# Side-chain swaps in a minibinder against HPr

The target was the phosphocarrier protein HPr from Entomospira, a small component of the bacterial sugar phosphotransferase system.

Target sequence: MISKTITITSPIGLHSRLAAGFVEQAKRFHSEIKMQRGEIFCNAKEFLKVLKLSVTQDSQVTLWVEGDDEEDALAQLSHYLETLTDQEIPMLDDDEAALLLQNAKKS

The site was a largely helical surface with exposed hydrophobic side chains and charged neighbours. The binder had 70 residues in four helices.

Starting binder: SAASAAANERLDTPENRRLIRNLLEELRREAERRGIPPEKWREFVELVEDLMRRGLVAKVFNIIELFFLQ

Backbone model:
Amino acid sequence: MISKTITITSPIGLHSRLAAGFVEQAKRFHSEIKMQRGEIFCNAKEFLKVLKLSVTQDSQVTLWVEGDDEEDALAQLSHYLETLTDQEIPMLDDDEAALLLQNAKKS
Amino acid sequence: SAASAAANERLDTPENRRLIRNLLEELRREAERRGIPPEKWREFVELVEDLMRRGLVAKVFNIIELFFLQ
């Protein structure tokens, strides 16, 4: 098992598109991969769990990796987090947000 | 806005479209687990597909966040 701590410098943190890309990359490796922020751990191959960590700018994230390809996995995944490039996220317009919120009410 | 339109164009890629398709499989199972009514799931999928047809792929990621992180 190996680990590395990365400080997130992206102004938007690990937003949903960035989280989706990270998780897709993590799924390419055979290793077990955990992402940690503070006291919270999650399986780095589970998109909603990664997103729920709420990684923001200046957060410290630790990757924990164990498996046959652990060195390659840690290198590529830490590089992904160190080089996040998205600066802006298109927002839903008001009509789309209203429709989704209206339709997301639970029974 | 012009800035939002430019960001959508940059992010409408085959890779991001593939990511969304893969996520929908995982998200469908989560919707079932949360007891989201099938008609609400269908409406969500129709919204996703409409945005994809309009080339607004980046907005799909925002909708996913709003739908599932509330």

All structures and outcomes here were predicted by computer, and none was tested in the laboratory. Each variant was compared with the parent sequence, the best design up to that point. Swaps always refer to the binder.

## Ala7 to Tyr, Phe68 to Tyr, Leu69 to Asn

Predicted affinity was much lower, and the variant had no reliable placement. Ala7 in helix 1 had touched target Pro90, while Phe68 and Leu69 in helix 4 had covered target Leu48 and Leu51. Polar groups may suit those leucines poorly, although the bulk added at position 7 could also have mattered.

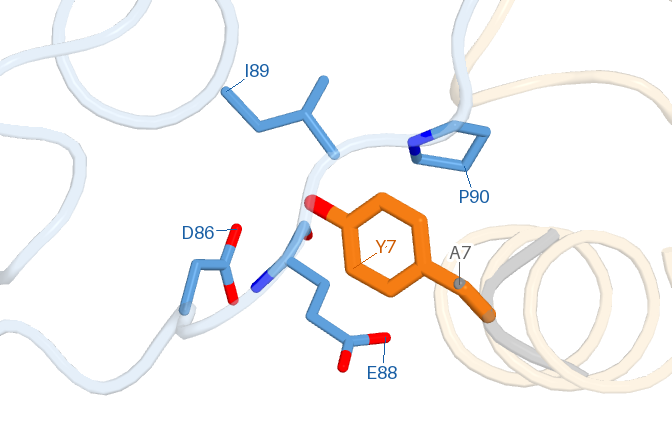
Ala7 to Tyr, overlaid on the parent's pose near target Glu88 and Pro90, with the old side chain gray, the new one orange and target residues blue. Only one of the repeated predictions is pictured each time, with dashes for its possible hydrogen bonds; the text follows the consensus of the predictions, so the two can differ.

## Glu43 to Ala, Leu66 to Ile

This pair was expected to enhance affinity and became the parent sequence. In helix 4, Leu66 had only grazed target Leu92, whereas Ile66 packed against target Ala98 and Leu101. In helix 3, Glu43 had lacked a steady partner, and Ala43 brushed target Ala104. Better hydrophobic fit and the removal of a charge were both plausible contributors.

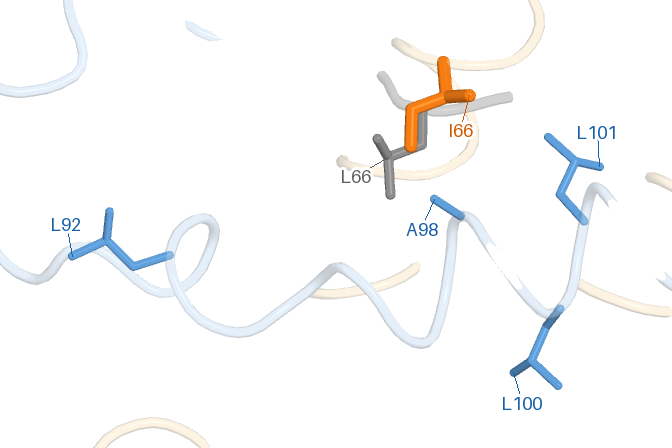
Leu66 to Ile, with target Leu92, Ala98 and Leu101.

## Leu19 to Val, Phe61 to Val

Predicted binding was far weaker, with no dependable pose. Leu19 in helix 2 had rested on target Ala20 and Glu24. Phe61 in helix 4 had packed against target Ser16 and Arg17, its backbone hydrogen bonding to the serine. Two short valines probably left this surface underfilled.

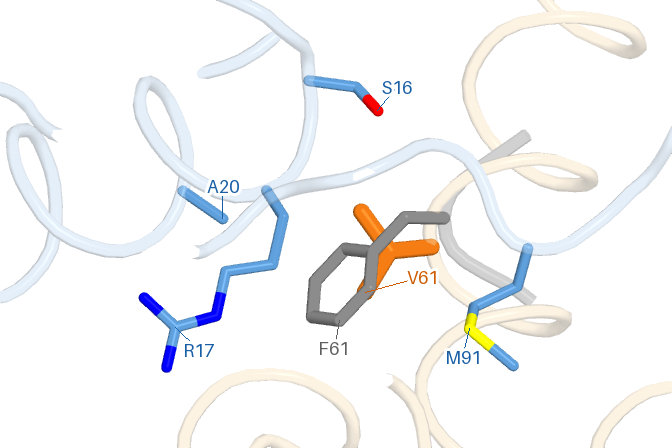
Phe61 to Val, with target Ser16, Arg17 and Ala20.

## Leu27 to Tyr, Ile63 to Val, Phe67 to Ile

These swaps were expected to reduce affinity sharply, and the docking became uncertain. Leu27 in helix 2 had met target Phe47 and Leu48, while Ile63 and Phe67 in helix 4 had met target Ala97 and Leu101, respectively. Enlarging one side chain and shrinking two may have spoiled the fit.

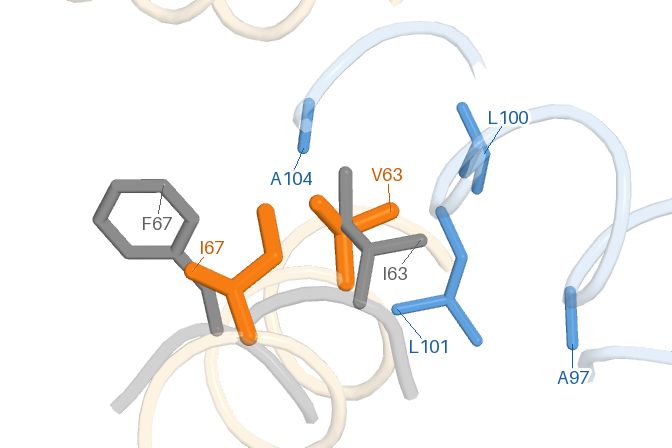
Phe67 to Ile and Ile63 to Val, with target Ala97 and Leu101.

## Leu11 to Val, Glu65 to Ala

Predicted affinity was lower. In helix 1, position 11 moved from target Pro90 to Arg17. Glu65 in helix 4 had hydrogen bonded to target His15 and packed on target Leu51, but alanine only skimmed target Ser16 and Leu51. Position 65 may have needed a longer, polar side chain.

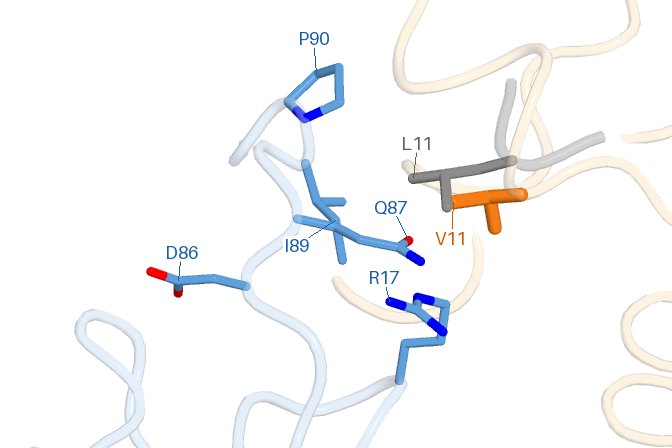
Leu11 to Val, with target Arg17 and Pro90.

## Asn16 to Lys, Leu47 to Met

The variant had much weaker predicted binding. Asn16 in helix 2 had hydrogen bonded to target Arg17, and Leu47 in helix 3 had packed on target Leu100 and Leu101. Neither replacement kept a steady contact, and the lysine's positive charge may have been unwelcome near the arginine.

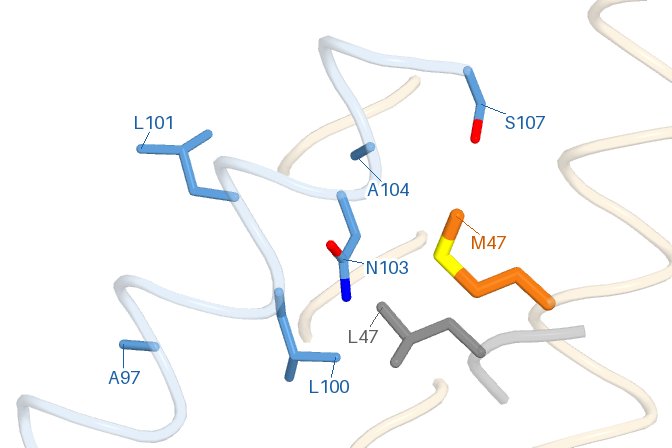
Leu47 to Met, with target Leu100, Leu101 and Ala104.

## Leu19 to Ile, Leu47 to Gln, Asn62 to Asp

Predicted affinity was higher, making this the new parent sequence. Ile19 retained the packing on target Ala20 and Glu24, while Gln47 had no steady partner. Asn62 in helix 4 had hydrogen bonded to target Asp94, whereas Asp62 only lightly touched target His15, Ser16, Met91 and Leu92.

The swapped residues' contacts did not explain the gain, but the pose shifted, letting binder Asn22 hydrogen bond to target Glu24 and binder Phe61 reach target Ala20. Binder Asn16 and Leu47 had now lost their contacts in an improved design, so those contacts were apparently dispensable.

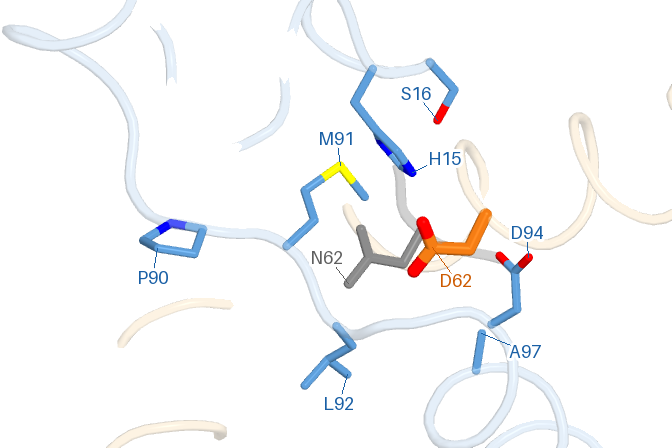
Asn62 to Asp, with target His15, Ser16, Leu92 and Asp94.

## Phe61 to His, Asp62 to Met, Phe68 to Trp

Predicted binding weakened greatly as the pose moved. His61 still met target Ser16 and Arg17 but lost Ala20. Met62 packed on target Met91 and Leu92, and Trp68 stayed on target Leu48. Contacts remained plentiful, so they explained little, though a smaller, more polar ring at 61 may have fitted less well.

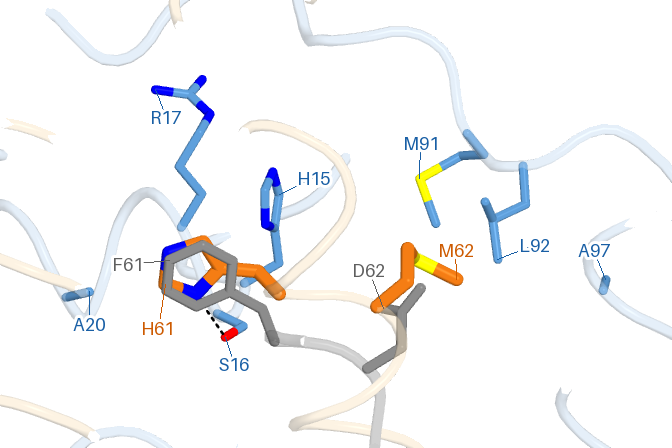
Phe61 to His and Asp62 to Met, with target Ser16, Arg17, Met91 and Leu92.

## Asn22 to Leu, Glu26 to Gln, Leu69 to Trp

A large drop in predicted affinity followed, with no trustworthy pose. In helix 2, Asn22 had hydrogen bonded to target Glu24, and Glu26 had bound both target Lys27 and the backbone of target Phe47. Leucine cannot make that side-chain hydrogen bond, and glutamine cannot form a salt bridge. Tryptophan may also have crowded target Leu51, where Leu69 had rested.

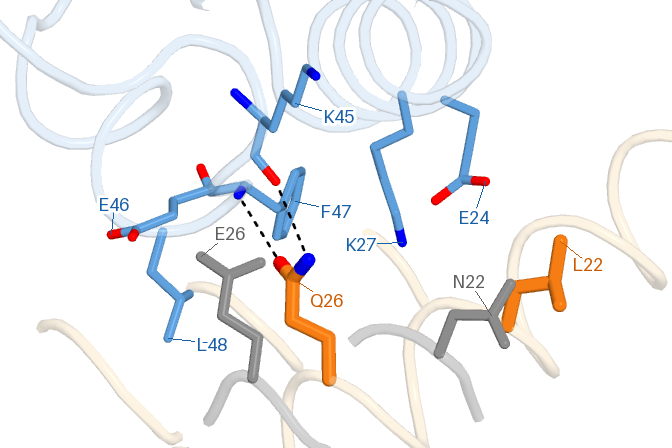
Glu26 to Gln and Asn22 to Leu, with target Glu24, Lys27 and Phe47.

## Lys40 to Arg, Lys59 to Ser

Predicted binding was much weaker and the placement unreliable. Lys40 in helix 3 had held no steady contact, and Lys59 in helix 4 had only grazed target Leu92. Such sparse contacts did not account for the loss.

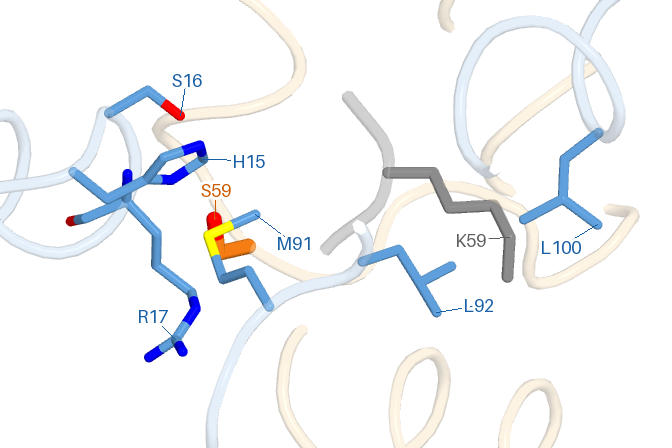
Lys59 to Ser, overlaid on the parent's pose near target Met91 and Leu92.

## Lys40 to Arg, Met52 to Leu

These helix 3 swaps were expected to reduce affinity. Arg40 just reached target Ser107, and position 52 had no steady contact either before or after, leaving the decline unexplained. Because a pose survived with Arg40 here, Ser59 became the likelier cause of the previous collapse.

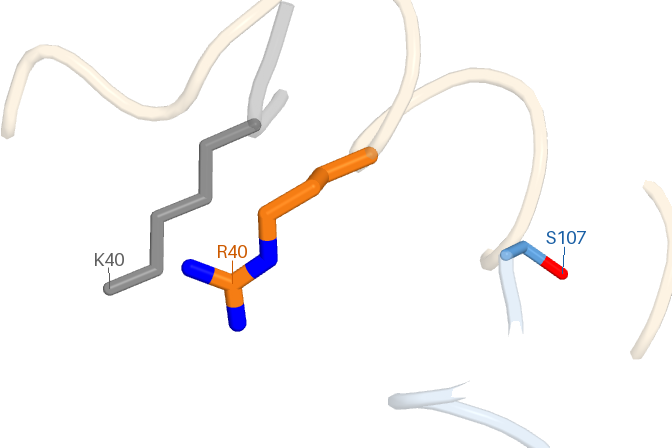
Lys40 to Arg, with target Ser107.

## Arg18 to Lys, Lys59 to Tyr

The variant's predicted affinity was lower. Tyr59 gained packing on target Met91 and Leu92. In helix 2, however, Lys18 lost the arginine's salt bridge to target Glu24, and binder Asn22 also let go of that glutamate. These losses perhaps outweighed the new packing and any relief of repulsion from target Arg28.

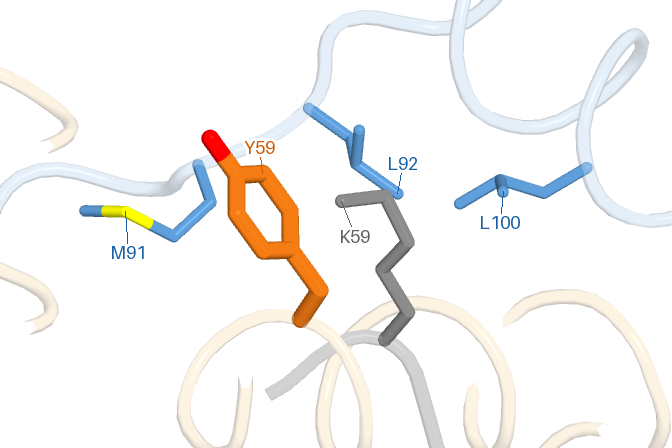
Lys59 to Tyr, with target Met91 and Leu92.

## Ile19 to Leu, Leu23 to Ala, Gln47 to Leu

Predicted binding was far weaker. Leu19 traded target Glu24 for Phe47, Ala23 in helix 2 still touched that phenylalanine, and Leu47 packed on target Leu100 and Ala104. The pose shifted, breaking the polar links of binder Asn22 and Glu26. Both leucines had been tolerated in earlier parents, which cast suspicion on the volume lost at position 23.

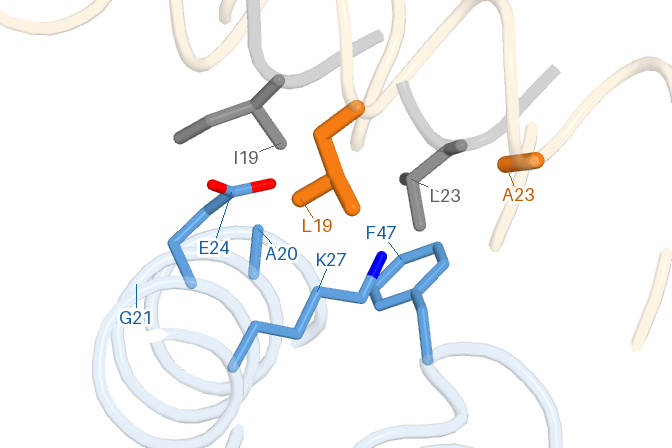
Ile19 to Leu and Leu23 to Ala, with target Ala20, Glu24 and Phe47.

## Ile63 to Val, Ile64 to Met, Glu65 to Arg

These helix 4 swaps gave stronger predicted binding and were carried forward as the parent sequence. Val63 reached target Leu101, where isoleucine had lacked a steady contact, and Met64 kept the packing on target Phe47. Like the glutamate, Arg65 lay against target Leu51, but it added a hydrogen bond to target Ser16 and a salt bridge to target Asp94.

Binder Asp62 also bonded to that serine, while binder Phe61 lost its backbone bond to it. Arginine's long stem and charged tip seemed to suit this mixed surface, although its contribution was not isolated.

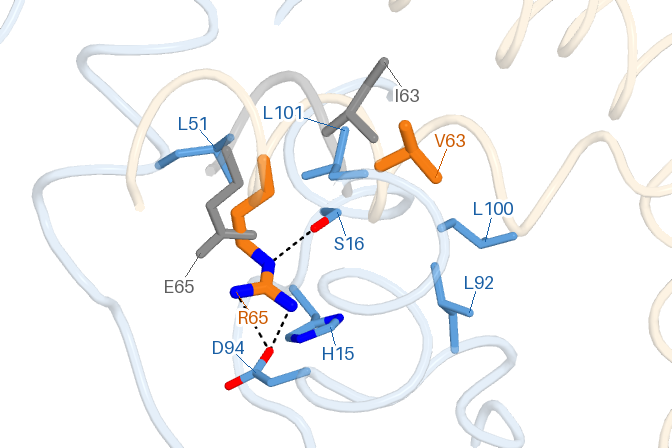
Glu65 to Arg and Ile63 to Val, with target Ser16, Leu51, Asp94 and Leu101.

## Lys40 to Arg, Met64 to Ile, Phe68 to Leu

Predicted affinity fell steeply, and no convincing pose remained. Lys40 had brushed target Lys105, Met64 had packed on target Phe47, and Phe68 on target Leu48. Arg40 and Ile64 had both allowed a pose before, which pointed tentatively to the missing ring at 68.

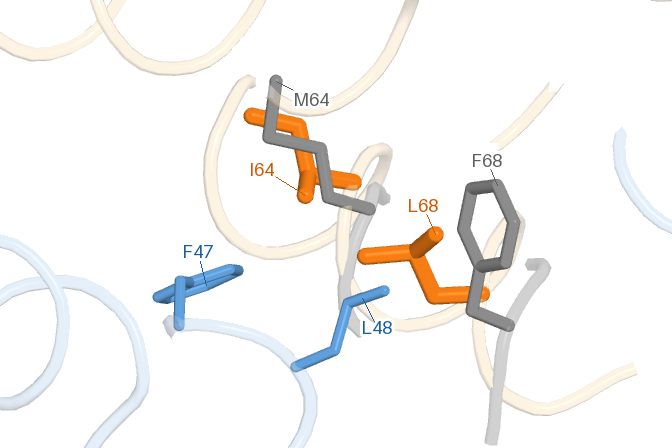
Phe68 to Leu and Met64 to Ile, with target Phe47 and Leu48.

## Glu25 to Arg, Lys59 to Ser, Arg65 to Glu

The combination was expected to reduce affinity greatly and left the docking uncertain. Glu25 in helix 2 had no steady partner, while Lys59 had packed on target Leu92. Glu65 could not keep the salt bridge to target Asp94, but earlier parents had docked with it, so the other swaps probably mattered too.

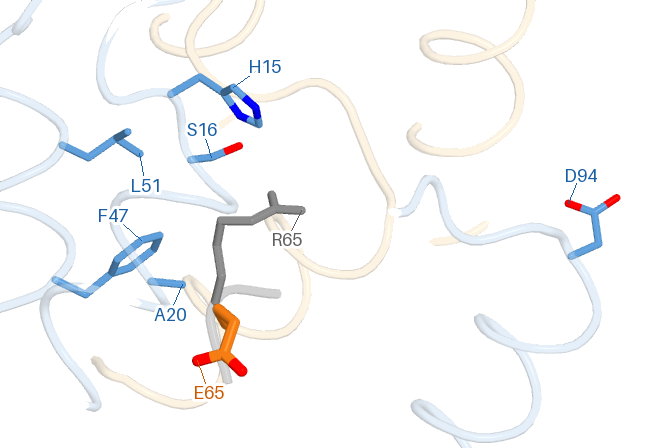
Arg65 to Glu, with target Ser16, Leu51 and Asp94.

## Lys59 to Ser, Phe68 to Leu

Predicted binding was much weaker, without a reliable pose. Both swaps shortened side chains that had covered target leucines, Lys59 on Leu92 and Phe68 on Leu48. Every variant carrying either swap had lost its pose, suggesting that size mattered, though neither was tested alone.

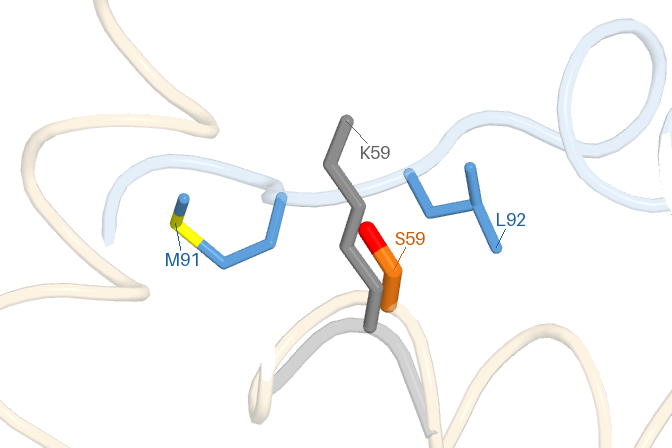
Lys59 to Ser, overlaid on the parent's pose beside target Met91 and Leu92.

## What the predictions favored at this site

The best design carried Ile19, Ala43, Gln47, Asp62, Val63, Met64, Arg65 and Ile66. Its predicted affinity was far higher than the starting binder's, and its interface was modelled with confidence.

Final binder: SAASAAANERLDTPENRRIIRNLLEELRREAERRGIPPEKWRAFVEQVEDLMRRGLVAKVFDVMRIFFLQ

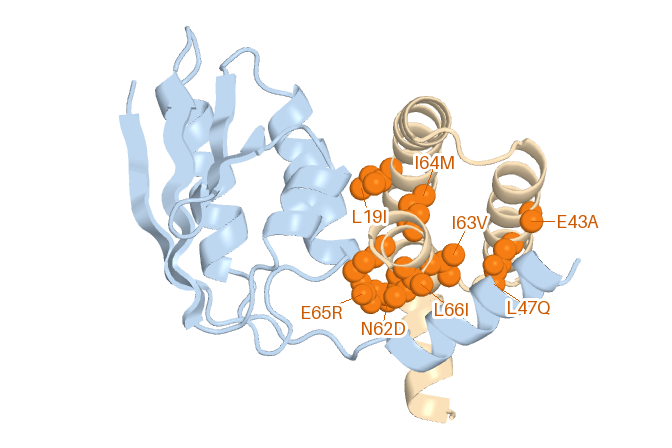
The whole final complex, with the target pale blue, the binder pale orange and side chains that differ from the start as orange spheres.

The predictions favored a hydrophobic core built from helices 2 and 4. Binder Leu23, Leu27, Met64, Phe68 and Leu69 covered target Phe47, Leu48 and Leu51, while binder Val63, Ile66 and Phe67 gathered on target Leu101. Binder Ile19 and Phe61 shared target Ala20, and the long stem of binder Lys59 lay on target Leu92.

Around this core, the predictions favored matched polar groups: binder Glu26 with target Lys27, binder Asp62 with target His15 and Ser16, and binder Arg65 with target Ser16 and Asp94.

They disfavored variants that shortened binder positions 23 or 59, replaced phenylalanine at 61 or 68, or neutralized Glu26. Since swaps always came in groups, these preferences were inferences. Extra hydrophobic contacts did not ensure stronger predicted binding, particularly when polar links were lost elsewhere.